Q: What surface of the target does this binder cover?

A: It covers a largely hydrophobic stretch of strands and neighbouring loops on the EIIA type-1 domain of the Escherichia coli PTS system beta-glucoside-specific EIIBCA component. The 70-residue minibinder meets it with three helices and a long loop. All structures and outcomes here are computed predictions, not experimental measurements.

Q: The target sequence is: DTTFASGLLGKGIAILPSVGEVRSPVAGRIASLFATLHAIGIESDDGVEILIHVGIDTVKLDGKFFSAHVNVGDKVNTGDRLISFDIPAIREAGFDLTTPVLISN

The starting binder is: DKAEEILKNAVEIAFPDVENVEPLFDDSKKRYIRDPLEHMIEFYRQTGNIEKAKKYEALYKKIFGKPYNQ

Predicted starting complex, target first:
């Protein structure tokens, strides 16, 4: 039972970004975008849902230091810019930018 | 498998440069999974997508052994 949803849990990594930008990893559609702009879900044309959650507890920033370039329902192509964020400012505010990237379905 | 290939490719595309990459495959990494799942549950509840909210609630219960309790 240590397997993350028996297949889903084997499908995640955490990264530490050095550039404050998230681009779409797939061609698809924006499935979710939090009002606080730190988390975004993309559903690929093939039906794979990818969740990118920038930082730990960064919801507490209330959108400060994040900018979105897309909206829920938008069609996106691979490489399209989704979210920009200010790494120095977020770190100065005391937040960890470790970023989980999960396949959620 | 296809999902693993997609994930490896996804990180390379989504992030222009990274300092560290860690797999999320063991119990010590569950803290990185909890917040994203809770946020997805709340997002779909708030936007009225009950089917997806229930999907993530079931996944949360499977992983953490108890229902998500807001």
């Amino acid at each position: 039972d240590t397997t993350f949803a028996s297949g889903l849990l084997g499908k995640g990594i955490a990264i530490l970004p050095s550039v404050g930008e998230v681009r779409s990893p797939v061609a698809g559609r924006i499935a979710s975008l939090f009002a606080t702009l730190h988390a975004i879900g993309i559903e690929s044309d093939d039906g794979v849902e990818i969740l990118i959650h920038v930082g730990i507890d960064t919801v507490k920033l209330d959108g400060k230091f994040f900018s979105a370039h897309v909206n829920v329902g938008d069609k996106v192509n691979t490489g399209d810019r989704l979210i920009s964020f200010d790494i120095p400012a977020i770190r100065e505010a005391g937040f960890d930018l470790t970023t989980p990237v999960l396949i959620s379905n | 498998d296809k999902a693993e290939e997609i994930l490896k490719n996804a990180v390379e595309i989504a992030f222009p440069d990274v300092e560290n990459v860690e797999p999320l495959f063991d119990d010590s990494k569950k803290r990185y999974i909890r917040d994203p799942l809770e946020h997805m549950i709340e997002f779909y509840r708030q936007t009225g997508n009950i089917e997806k909210a229930k999907k993530y609630e079931a996944l949360y219960k499977k992983i953490f052994g108890k229902p998500y309790n807001q």

What happens in trial 1, with the binder mutations Asp17Lys/Glu19Lys?

A: They are predicted to be harmless but no help, so the start remains the running best. Both loop positions keep their backbone hydrogen bonds, to target Ser18 and Leu16. The salt bridge from position 19 to target Arg91 goes, suggesting it is dispensable.

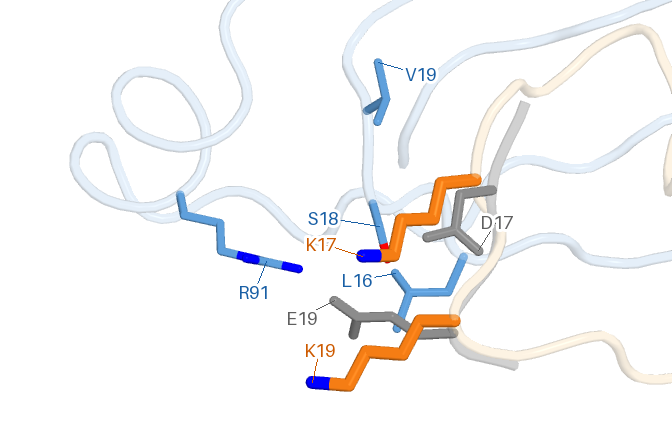
Asp17Lys/Glu19Lys beside target Leu16, Ser18 and Arg91, with old side chains gray, new ones orange and target residues blue. In every panel, a dashed line is a polar contact in that particular model; the text follows the consensus of the predictions, so the two can differ.

Q: And trial 2, Phe15His/His39Ser?

A: It comes out behind, with no reliable placement on the target. Binder Phe15 originally nestles among target Ile15, Val22, Ile52 and Val101, while binder His39 hydrogen-bonds to target His53. Polar histidine may suit that greasy pocket poorly, but either mutation could be responsible.

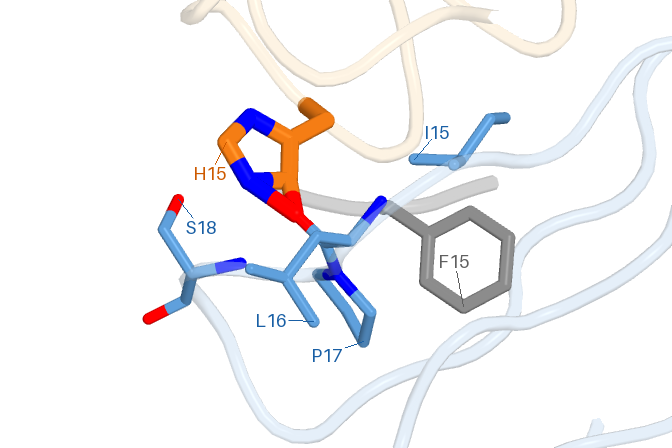
Phe15His near target Ile15, Leu16 and Pro17, with the old binder laid onto the new pose.

Q: What about Ala14Val/Phe25His in trial 3?

A: The pair is predicted to be harmful, and the binder's position becomes uncertain. Binder Ala14 ends helix 1 against target Pro25, its backbone bonded to target Arg23, whereas binder Phe25 only grazes the surface. Branched valine may crowd the helix end.

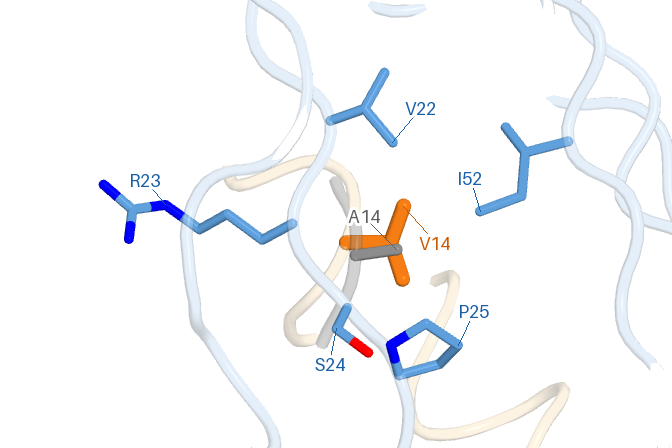
Ala14Val beside target Arg23, Pro25 and Ile52.

Q: How does trial 4, Ile6Tyr/Tyr32Gln, fare?

A: It comes out about level and is not kept. In helix 1, Tyr6 reaches beyond target Val48 to Phe4, Leu8 and Ile103. In helix 2, Gln32 retains target Ile56 but loses Thr98. Gains and losses may cancel.

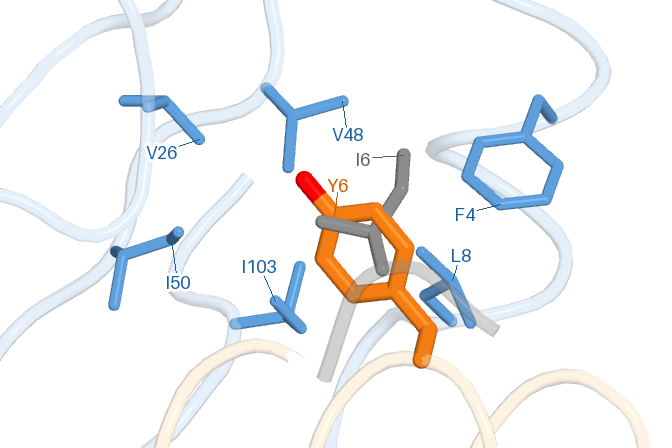
Ile6Tyr among target Phe4, Leu8, Val48 and Ile103.

Q: What does Phe25Lys/His39Met do in trial 5?

A: It comes out ahead in the prediction and becomes the running best. In helix 2, Met39 gives up the hydrogen bond to target His53, keeps target Phe34 and Val59, and adds His38. Binder position 25 stays peripheral. Flexible methionine may fit better, or lysine may suit the edge better than phenylalanine.

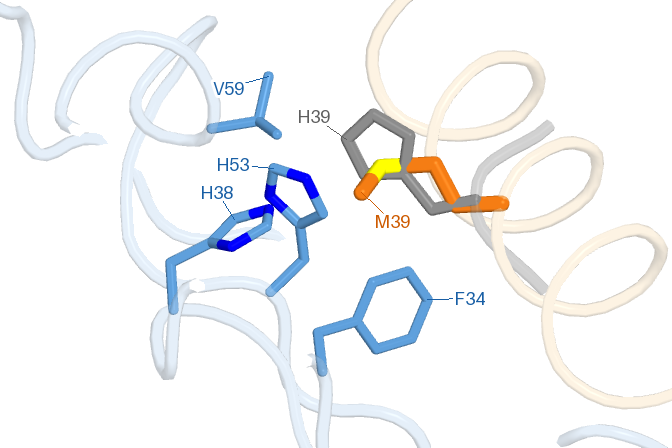
His39Met with target Phe34, His38, His53 and Val59.

Q: Trial 6 brings Lys8Trp/Pro16Arg/Pro23Asn/Asp27Tyr. What follows?

A: The set is predicted to be neutral and is left aside. Binder Arg16 forms a salt bridge with target Glu21 but approaches the like-charged target Arg23. Binder Tyr27 meets target Ala14 and Thr98, while binder positions 8 and 23 remain marginal. The binder shifts, with no net benefit from its new contacts.

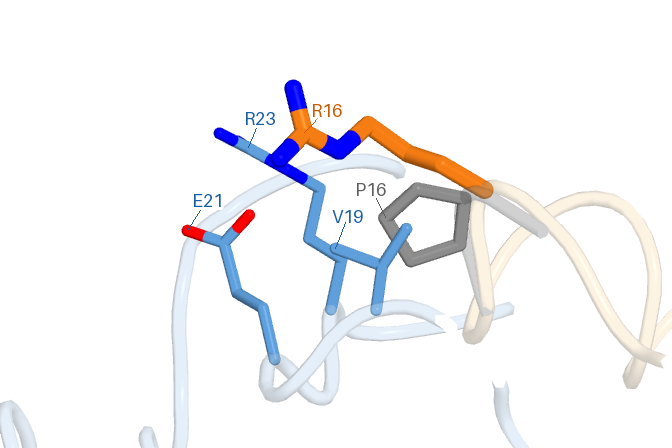
Pro16Arg near target Val19, Glu21 and Arg23.

Q: And Ala10Leu/Ala14Tyr/Asp17Gln/Ile63Met in trial 7?

A: That design is less likely to bind, by the model. Binder Tyr14 reaches target Thr78 and Gly79 but loses the backbone bond to target Arg23. Binder Leu10 adds target Val101, Gln17 adds target Val19, and Met63 trades target Leu8 for Phe4. The binder shifts, and its Val11 leaves target Ile15 and Val101, perhaps because added bulk displaces helix 1.

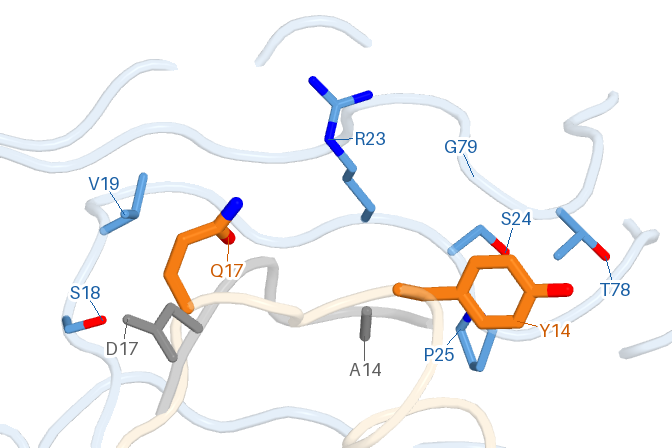
Ala14Tyr/Asp17Gln beside target Ser18, Arg23, Pro25 and Thr78.

Q: What comes of trial 8, Val21Ile/Lys25Gly?

A: It falls behind in the prediction. In the binder's loop, Ile21 keeps target Ile15 but loses Ile13, while Gly25 gains a backbone hydrogen bond to target Thr3. Helix 1 also loses hydrophobic contacts, so the altered loop may seat it less well.

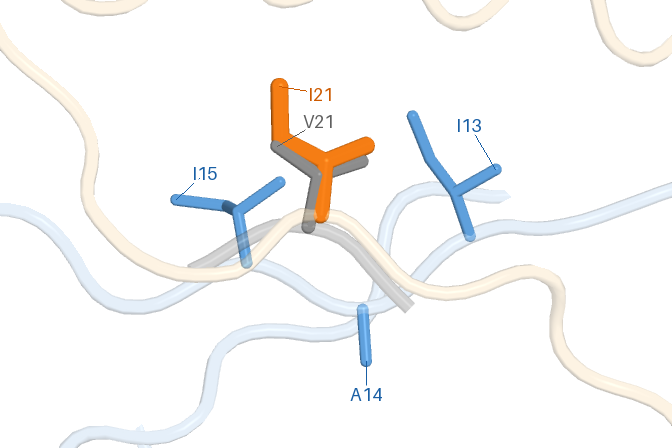
Val21Ile against target Ile13, Ala14 and Ile15.

Q: Trial 9 is Val21Phe/Arg31Tyr/Lys52Tyr/Ile63Tyr. How does it do?

A: It is predicted to be very harmful, leaving no trustworthy arrangement. Tyrosine cannot reproduce binder Lys52's salt bridges to target Glu43 and Glu49. Rings may also crowd binder position 21, formerly against target Ile13 and Ile15, or position 63, formerly against target Leu8. Binder Arg31 has no stable contact to lose. The effects cannot be separated.

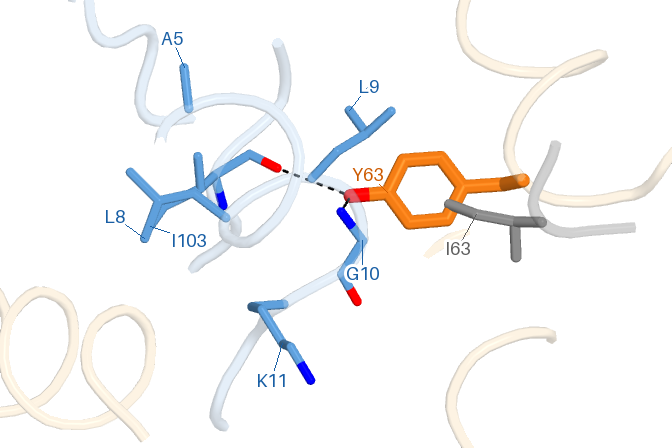
Ile63Tyr near target Leu8, Leu9 and Ile103.

Q: And trial 10, Val21Pro/Glu22Lys?

A: By the model, binding is less likely. Binder Lys22 preserves the backbone bond to target Ala14, but Pro21 loses target Ile15. Proline's rigidity may suit this extended loop poorly.

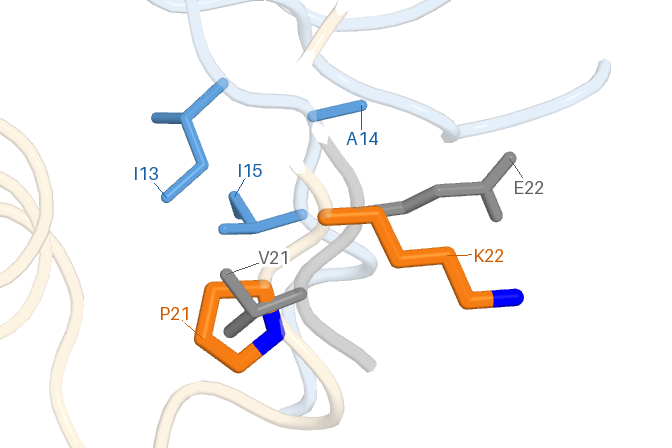
Val21Pro/Glu22Lys along target Ile13, Ala14 and Ile15.

Q: What about Ile33Leu/Met39Gly in trial 11?

A: It comes out far ahead in the prediction and is the new running best. Binder Leu33 keeps target Leu102 and exchanges Leu8 for Leu9. Binder Gly39 sheds methionine's contacts and merely brushes target Phe34, while binder Asp35 gains contact with target His53 and a hydrogen bond to the target's Asp57 backbone. Less bulk may let helix 2 settle differently, though neither mutation is tested alone.

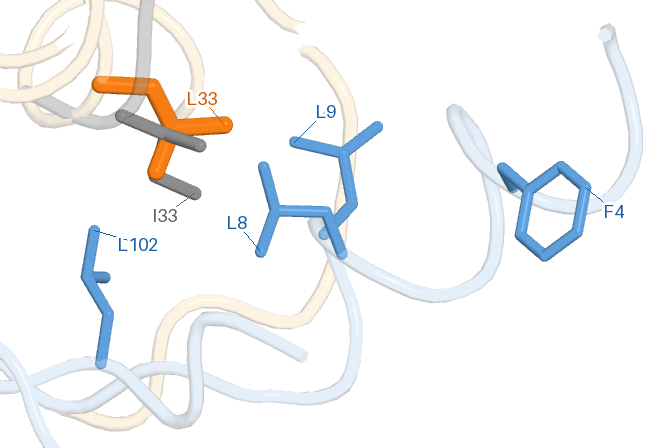
Ile33Leu among target Leu8, Leu9 and Leu102.

Q: How does Val11Ala/Pro67Asp fare in trial 12?

A: It is predicted to be probably harmful and is not kept. Binder Val11 rests against target Ile15 and Val101, whereas alanine scarcely reaches the surface. Binder position 67 has no lasting contact either way, making the shortened side chain the likelier cause.

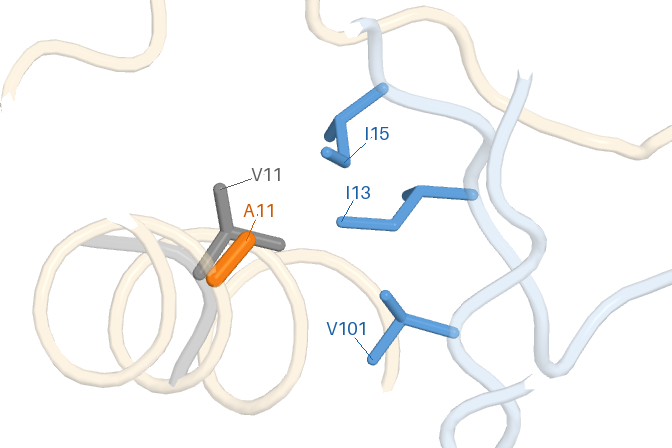
Val11Ala facing target Ile13, Ile15 and Val101.

Q: And Phe15Pro/Asn20Ser in trial 13?

A: That design is far less likely to bind, by the model. Binder Pro15 retains target Ile15 and Pro17 but loses Val22, Ile52, Thr99 and Val101. Binder Ser20 preserves the backbone bond to target Leu16, so the vacated pocket seems the main cost.

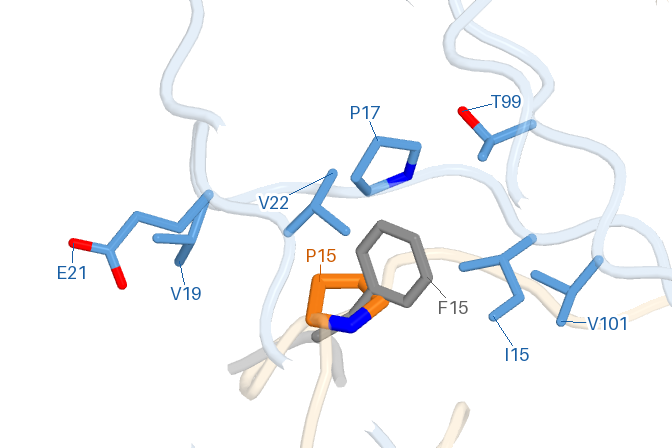
Phe15Pro with target Ile15, Pro17, Val22 and Val101.

Q: What does trial 14, Val11Ala/Tyr56Ile, show?

A: It comes out behind. Binder Ala11 again withdraws from target Ile15 and Val101, and Ile56 in helix 3 loses tyrosine's hydrogen bond to the target's Ser104 backbone. Together with trial 12, this suggests valine's hydrophobic reach matters.

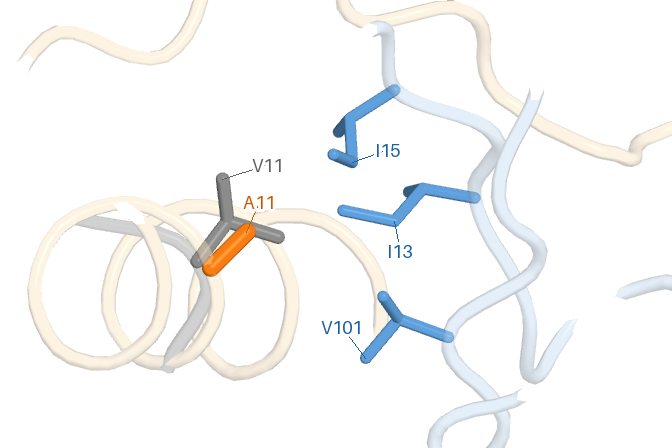
Val11Ala beside target Ile13, Ile15 and Val101.

Q: What of Asn9Arg/Lys25Asp in trial 15?

A: The pair is predicted to be harmful. Binder position 9 has no consistent contact before or after, and position 25 loses only a faint touch on target Leu9. Helix 1 contacts rearrange, but the mutated residues' own contacts do not explain the result.

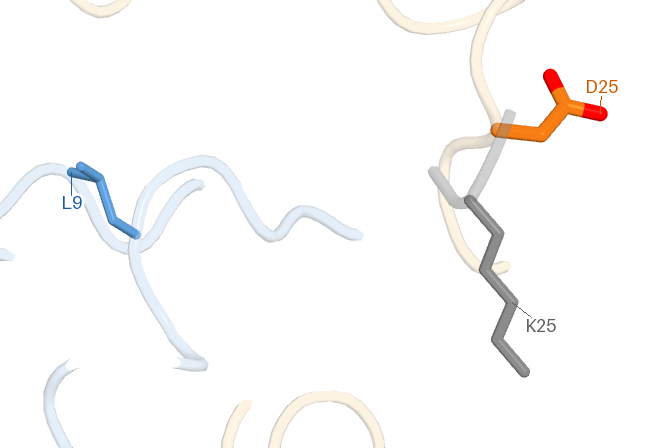
Lys25Asp near target Leu9.

Q: And trial 16, Lys25Asp/Arg31Lys/Tyr56Ile/Pro67Asp?

A: The set is predicted to be helpful and joins the running best. Binder Ile56 loses the hydrogen bond to target Ser104, while binder Met40 gains contact with that serine and binder Tyr44 hydrogen-bonds to target Glu49. The other mutated residues make no stable contact. Three of these mutations also appear in designs that trail or probably trail, so context seems to matter and none earns individual credit.

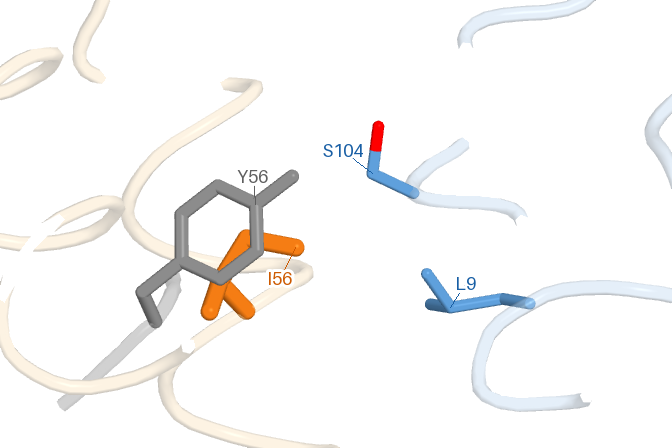
Tyr56Ile near target Leu9 and Ser104.

Q: What happens with Ala14Gly/Lys31Arg/Leu33Ile/Ile56Tyr in trial 17?

A: It comes out far behind in the prediction. Binder Gly14 keeps the backbone bond to target Arg23 but loses Pro25. The others restore earlier binder residues: Arg31 stays unengaged, Ile33 adds target Leu9, and Tyr56 hydrogen-bonds to target Glu49 and Ser104. Glycine may loosen helix 1, though the reversions could contribute.

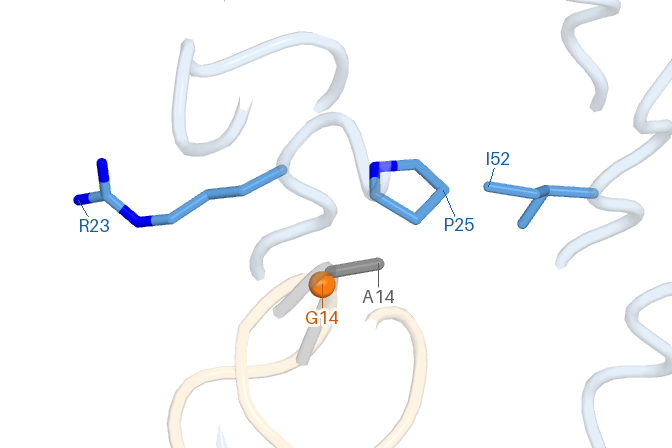
Ala14Gly beside target Arg23, Pro25 and Ile52.

Q: Which design is best overall?

A: The one from trial 16, which is far more likely to bind than the start, by the model. It carries Phe25Asp/Arg31Lys/Ile33Leu/His39Gly/Tyr56Ile/Pro67Asp.

Its sequence is: DKAEEILKNAVEIAFPDVENVEPLDDDSKKKYLRDPLEGMIEFYRQTGNIEKAKKIEALYKKIFGKDYNQ

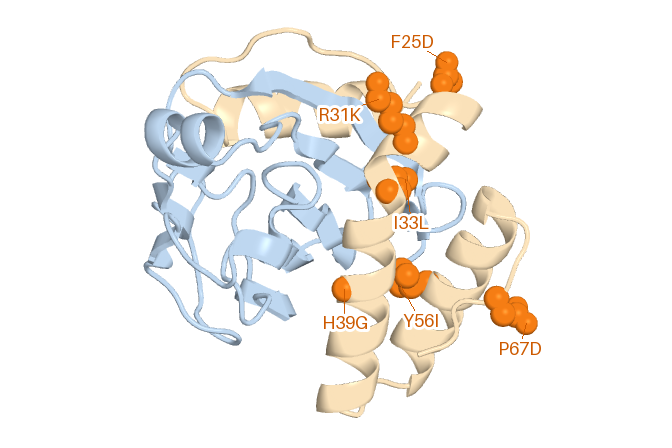
The final complex, with the target pale blue, the binder pale orange and side chains that differ from the start as orange spheres.

Q: What does this target want from a binder?

A: The predictions favor hydrophobic binder residues over the target's strands: Leu7, Val11, Val21 and especially a large nonpolar ring at 15, reaching target Ile15, Val22 and Ile52. They favor alanine at binder position 14 against target Pro25, and a loop whose backbone bonds to target Gly12, Ala14, Leu16 and Ser18.

In helix 2, they favor Leu33 together with Gly39, while binder Tyr32, Met40 and Phe43 cover the adjoining surface. Binder Tyr44 and Lys52 supply a hydrogen bond and a positive charge for target Glu49.

Although the mutations all come in combinations, the predictions argue against shrinking binder position 11, putting a small or polar residue at 15, using glycine or anything bulkier than alanine at 14, and adding bulk or proline at 21.